Mutating a minibinder against a bacterial PadR domain

The starting design is a 73-residue minibinder that lays two helices against its target, a bacterial transcription regulator PadR N-terminal domain-containing protein. Every structure and binding outcome here comes from a model, and none is measured.

Target: MKLTKLDYDNAVDRDLYSGLIRLHILHHAVEEPIFGLGMAEELARHGYRISPGTLYPLLHGLEKKGYLKSKQVREGKSLRKVYRATPRGRKALIAAKGKVRELIGELMEGKERW

Starting binder: QHSRSYYSLAEYAGERAEYLEGEAFQQSGERRRQVAELAEYYRRSSAEAFAEFERLARTDPAYRRVYEAIQAQ

Structure prediction before any mutation:
Amino acid sequence: MKLTKLDYDNAVDRDLYSGLIRLHILHHAVEEPIFGLGMAEELARHGYRISPGTLYPLLHGLEKKGYLKSKQVREGKSLRKVYRATPRGRKALIAAKGKVRELIGELMEGKERW
Amino acid sequence: QHSRSYYSLAEYAGERAEYLEGEAFQQSGERRRQVAELAEYYRRSSAEAFAEFERLARTDPAYRRVYEAIQAQ
């Protein structure tokens, strides 16, 4: 089933998908250092539309909580800020995956009655 | 006066460019082109500021110390 495009700047979409978007961000930052634009592109592949005005405060918040760390790197001739998951962020992702697995089990089992 | 000021300008302009590239990604048509042009302006500004920082670091010990501290991170 194709995911419906979600506009994270929409307040209703934010209420329902806030945690999922944060988990997507953390997951990708664990796999590799990622630019803000790269993060926006990856989220769009998963059906999440998010503006820079919303995305960058989310990234900054995750960094303030110690889940991400940013570093300036040279990309071509200019500087870019990249984000990478911290050890605390990696731990948090592992724990969250357990919760996601539990939730999926509940949602799918209800569907399978009858 | 600050031997880090050109580097800080390069950081700021790079962050502005990144933000605008994200905006352009959300746009289409003429709006995307207009935003992308502004993003490119900030990309050039970042590159120019960083090049000036590097140029000064070749001959000015205060700038060189900052340059080396950044490279050691």

The binder's first helix runs from the target's strand residues Q72, L79, R80 and K81 to a helical patch around L37, P52 and Y56. Its second helix meets the target's R74 and K77 to R80. Each round mutates the binder and compares the result with the working design, the best so far.

Is predicted binding gained or reduced with E21Y, which replaces a first-helix glutamate salt-bridged to the target's R80? Reduced, so it is dropped. The model cannot place the variant reliably, but losing the charge pair is a plausible cause.

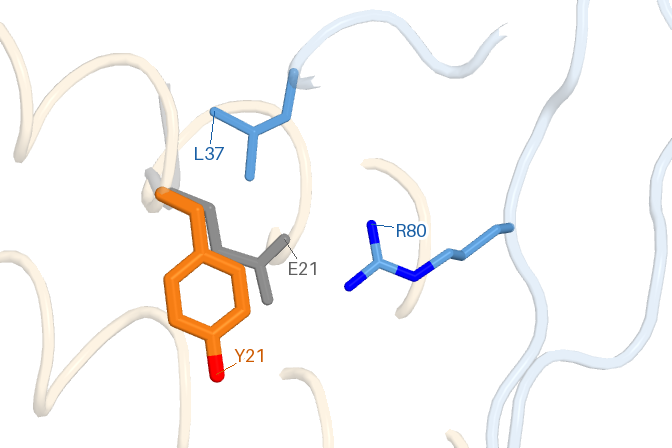
E21Y overlaid on the earlier pose near L37 and R80, with the old side chain gray, the new one orange and target residues blue. In every panel, a dashed line is a polar contact in that particular model; the discussion ignores those that don't recur across predictions.

In the first helix, G14 grazes the target's L79 and E21 pairs with its R80. Is a G14A and E21R variant predicted to bind better or worse? Worse, and the pose is again uncertain. Arginine may repel the target's R80, though this round cannot separate the two mutations.

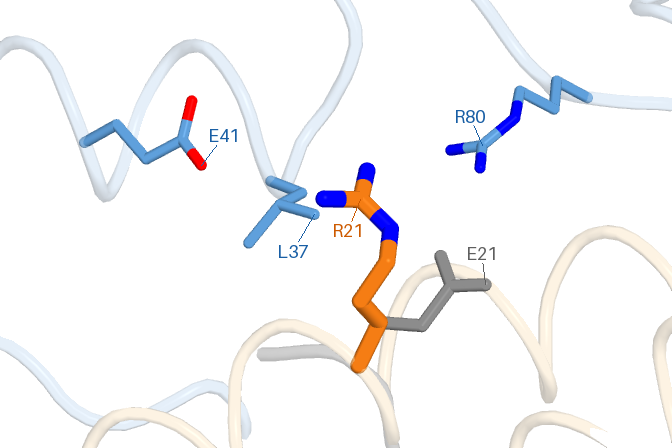
E21R overlaid on the earlier pose near the target's L37, E41 and R80.

On the same helix, E18 hydrogen-bonds to the target's backbone at G36 and L37, touches its Y56 and pairs with its R80, while G22 only brushes its L37 and P52. Do E18D and G22L make a better or a worse predicted binder? A far better one, which becomes the working design. D18 keeps the salt bridge and hydrogen-bonds with the target's Y56 and K81 backbone, while L22 nestles among its A40, P52, L55 and Y56. The shorter acid may fit better, and leucine may fill a hydrophobic gap, but neither is tested alone.

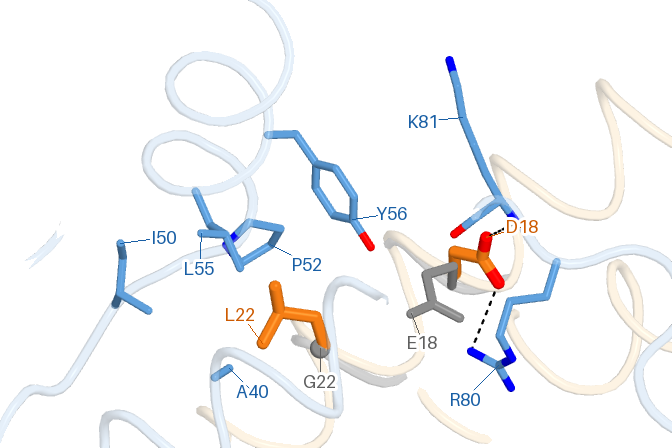
E18D and G22L with the target's A40, I50, P52, L55, Y56, R80 and K81.

Would A10E and F25L improve predicted binding, where first-helix A10 touches the target's L79 and F25 covers its L37, A40, E41 and A44? Probably not; the pair looks far worse and yields no dependable pose. A charge beside the target's leucine could be costly, as could losing the broad aromatic ring.

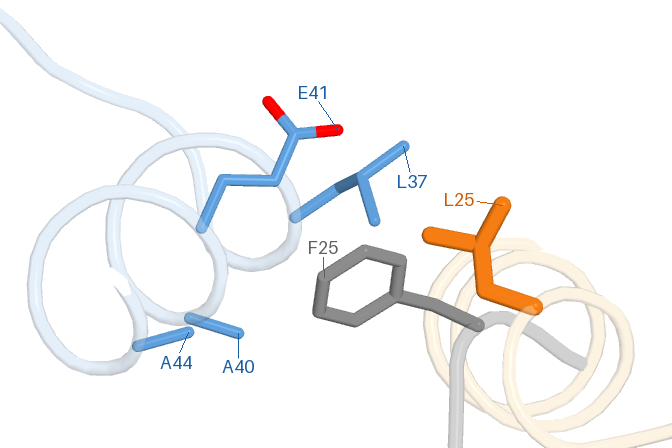
F25L with the target's L37, A40, E41 and A44.

First-helix Q26 rests against the target's loop residue I50 and hydrogen-bonds to its backbone. Should Q26D leave predicted binding intact, or change it? Leave it about intact, so Q26 stays. Aspartate forms a salt bridge with the target's R49 and touches its S51, apparently trading one polar link for another of similar worth.

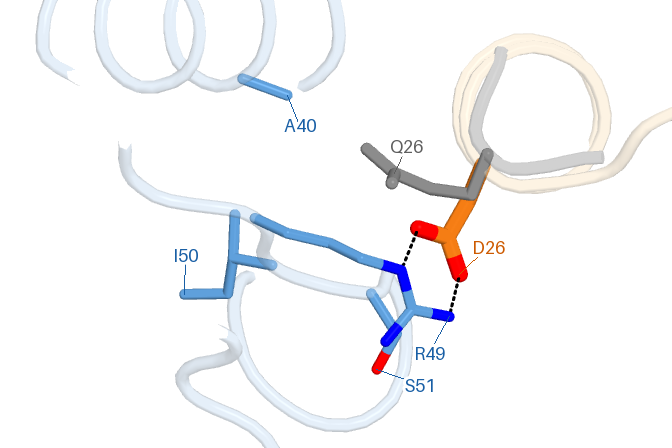
Q26D with the target's A40, R49, I50 and S51.

Is modelled binding gained or reduced with E54I, which removes a second-helix salt bridge to the target's R74? Neither; it is about the same, and E54 stays. Isoleucine finds no lasting partner, suggesting that this charge pair contributes little.

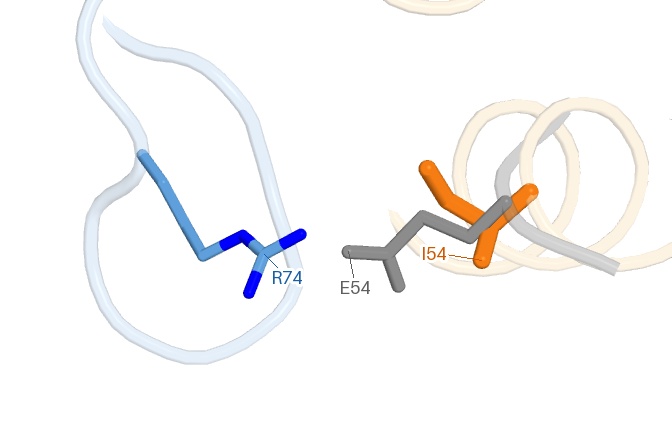
E54I beside the target's R74.

The binder's F50, in the second helix, leans on the target's R74 and L79. Is the F50I variant expected to bind better or worse? Better, and it is carried forward. Isoleucine touches the same residues, so the contacts do not explain the gain; a smaller aliphatic side chain may simply fit more comfortably.

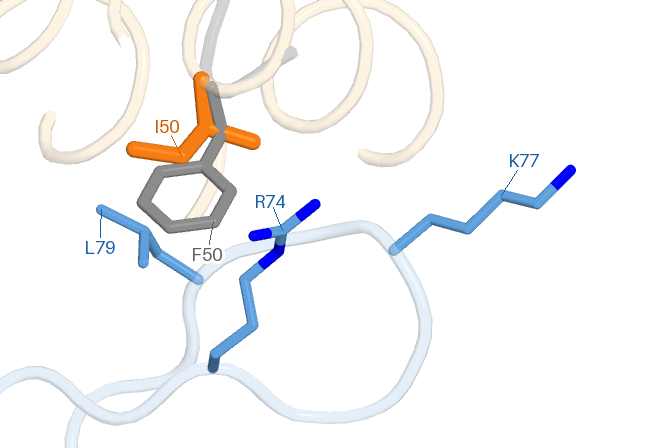
F50I with the target's R74, K77 and L79.

E21 still pairs with the target's R80. Does E21R, on its own, make a better or a worse predicted binder? A worse one. Positive charges now sit close together, and the hydrogen bonds from E15 to the target's Q72 and from D18 to its K81 disappear. With tyrosine also faring badly here, the negative charge seems to matter.

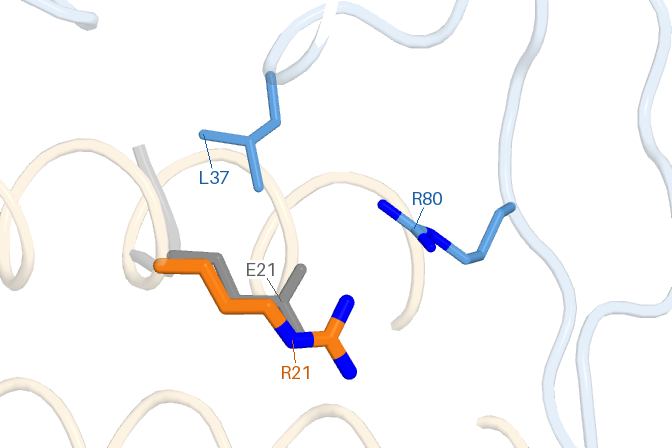
E21R with the target's L37 and R80.

Would G14P and Y19L help in the model, where first-helix G14 skims the target's L79 and Y19 lies over its P52, G53 and Y56? Probably not; the variant looks far worse, with no trustworthy placement. Proline tends to break helices and leucine gives up an aromatic surface, so either could be responsible.

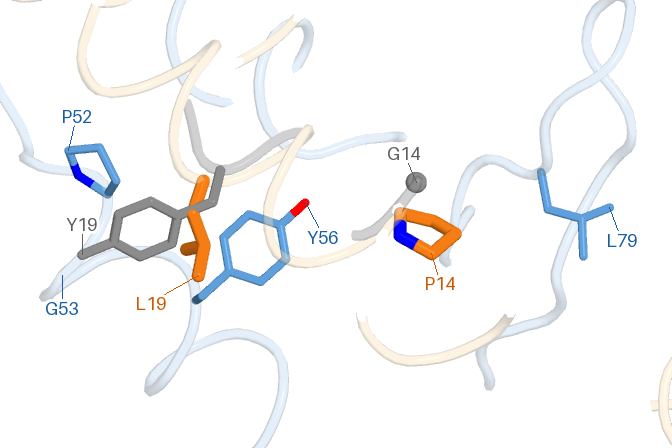
Y19L and G14P with the target's P52, G53, Y56 and L79.

L22 now touches the target's L37, A40, P52 and L55. Should L22S leave predicted binding intact, or change it? Leave it roughly intact, and L22 stays. Of those contacts, serine keeps only the target's P52. Hydrophobic bulk here thus seems dispensable, a caution against crediting leucine for the earlier gain.

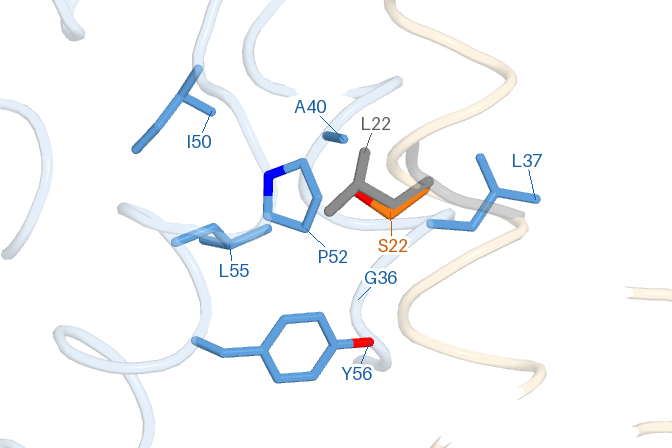
L22S with the target's G36, L37, A40, I50, P52, L55 and Y56.

The binder's I50 sits against the target's R74 and L79. Is predicted binding gained or reduced with I50L? Gained, and this becomes the working design. Leucine keeps those partners and adds the target's S78. Shape probably matters, since leucine matches isoleucine in size but branches farther from the backbone, which also suits a helix.

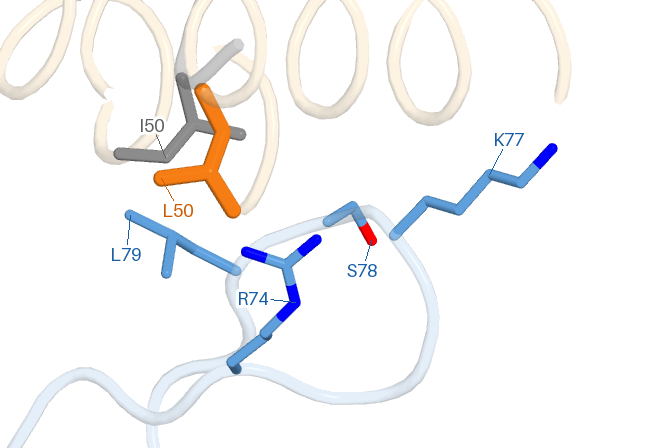
I50L with the target's R74, K77, S78 and L79.

Q26 hydrogen-bonds to the backbone of the target's I50. Is a Q26F variant expected to bind better or worse? Worse. Phenylalanine lies along the target's R49, I50 and S51, with a backbone hydrogen bond to that R49, but neighboring F25 loses the target's A40. This loop may suit a polar side chain better than a bulky ring.

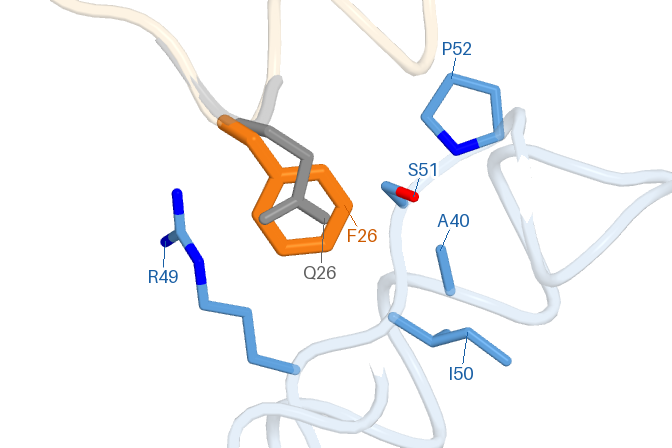
Q26F with the target's A40, R49, I50, S51 and P52.

Second-helix R43 hydrogen-bonds to the target's S78 and L79 backbone, close to the like charge of its R80. Does R43Q make a better or a worse predicted binder? A worse one. Glutamine hardly reaches the target's S78 and R80, and D18 loses its bond to the target's K81. Arginine's reach and hydrogen bonds seem to outweigh any repulsion.

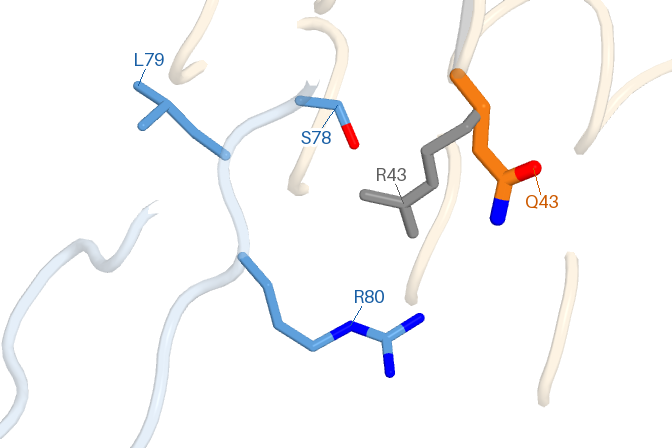
R43Q with the target's S78, L79 and R80.

Would E11D improve modelled binding, where first-helix E11 lies against the target's Q72 and L79? Probably not; it looks far worse. Aspartate gains a hydrogen bond to the target's Q72 but no longer reaches its L79. Glutamate's extra carbon may provide useful packing, though the drop is large for so small a change in contacts.

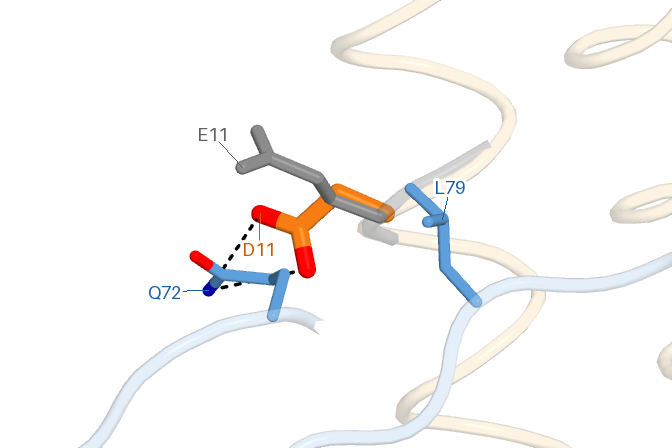
E11D with the target's Q72 and L79.

Second-helix S46 hydrogen-bonds to the backbone of the target's L79. Should S46T leave predicted binding intact, or change it? Change it, for the worse. Threonine touches the target's S78 and L79 without that bond, while A10 loses the target's L79, and R43 and A47 stop pressing against its S78. The added methyl probably crowds a tight spot.

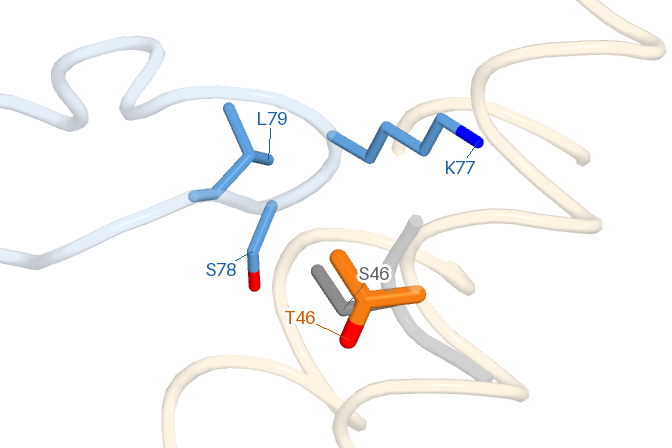
S46T with the target's K77, S78 and L79.

Is predicted binding gained or reduced with S46N and A49S, where S46 bonds to the target's L79 backbone and second-helix A49 has no regular partner? Reduced. N46 keeps the bond and touches the target's S78 and L79, while S49 stays out of contact. A10 again loses the target's L79, consistent with crowding at binder position 46, though A49S may contribute.

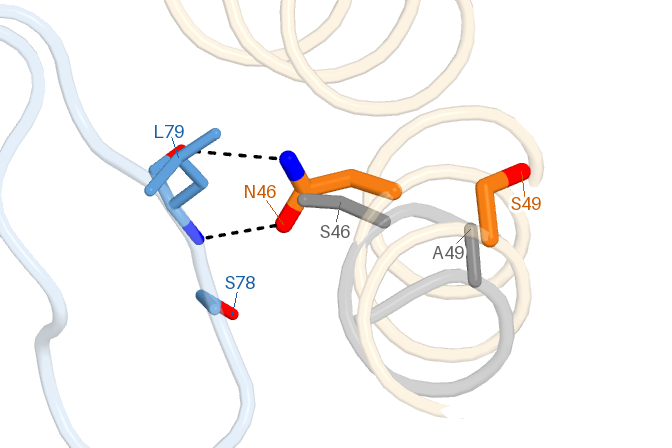
S46N and A49S with the target's S78 and L79.

L22 meets the target's A40, P52 and L55, and neighboring E23 also touches that P52. Is an L22F and E23D variant expected to bind better or worse? Neither; it is about the same and is not kept. F22 spreads farther, reaching the target's G36, L37, I50, S51 and Y56, while D23 nearly loses contact. The effects may cancel, or bulk at binder position 22 may matter little, as serine suggested.

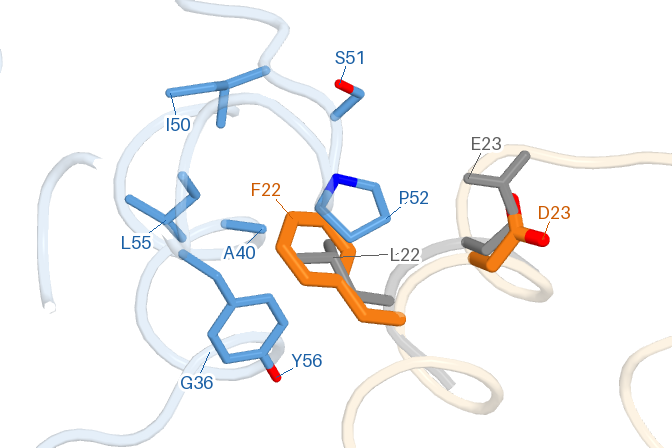
L22F and E23D with the target's G36, A40, I50, S51, P52, L55 and Y56.

The best design carries E18D, G22L and F50L, the last reached by way of isoleucine. It is predicted to bind far better than the start, with a confidently modelled interface.

Final binder: QHSRSYYSLAEYAGERADYLELEAFQQSGERRRQVAELAEYYRRSSAEALAEFERLARTDPAYRRVYEAIQAQ

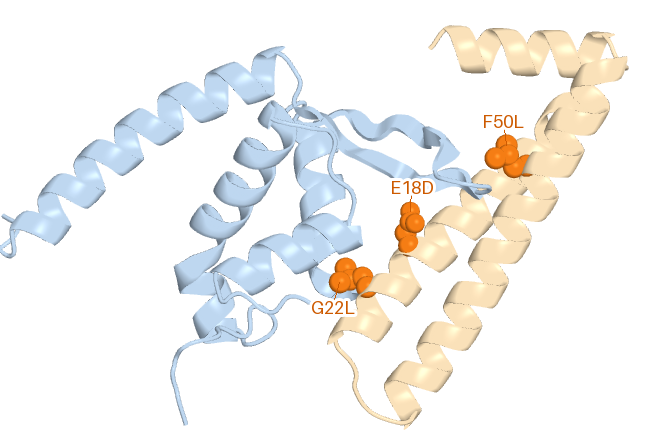
The final complex, with the target pale blue, the binder pale orange and side chains that differ from the start as orange spheres.

The predictions favor a close fit to the target's strand from S78 to K81. On the binder, that means leucine at 50, a small serine at 46, arginine at 43 for its hydrogen bonds, and full-length glutamate at 11. They also favor acids facing the target's R80: E21, and D18, whose gain came together with L22. Keeping A10, G14 and the aromatic Y19 and F25 looks prudent, although these were changed only in pairs.

Binder positions 22 and 54 appear tolerant, and 26 accepts glutamine or aspartate. The predictions argue against losing the acid at 21, shortening 11 or 43, enlarging 46, or placing phenylalanine at 26, and proline inside the first helix is a likely risk. On this target, extra contacts alone do not guarantee better predicted binding.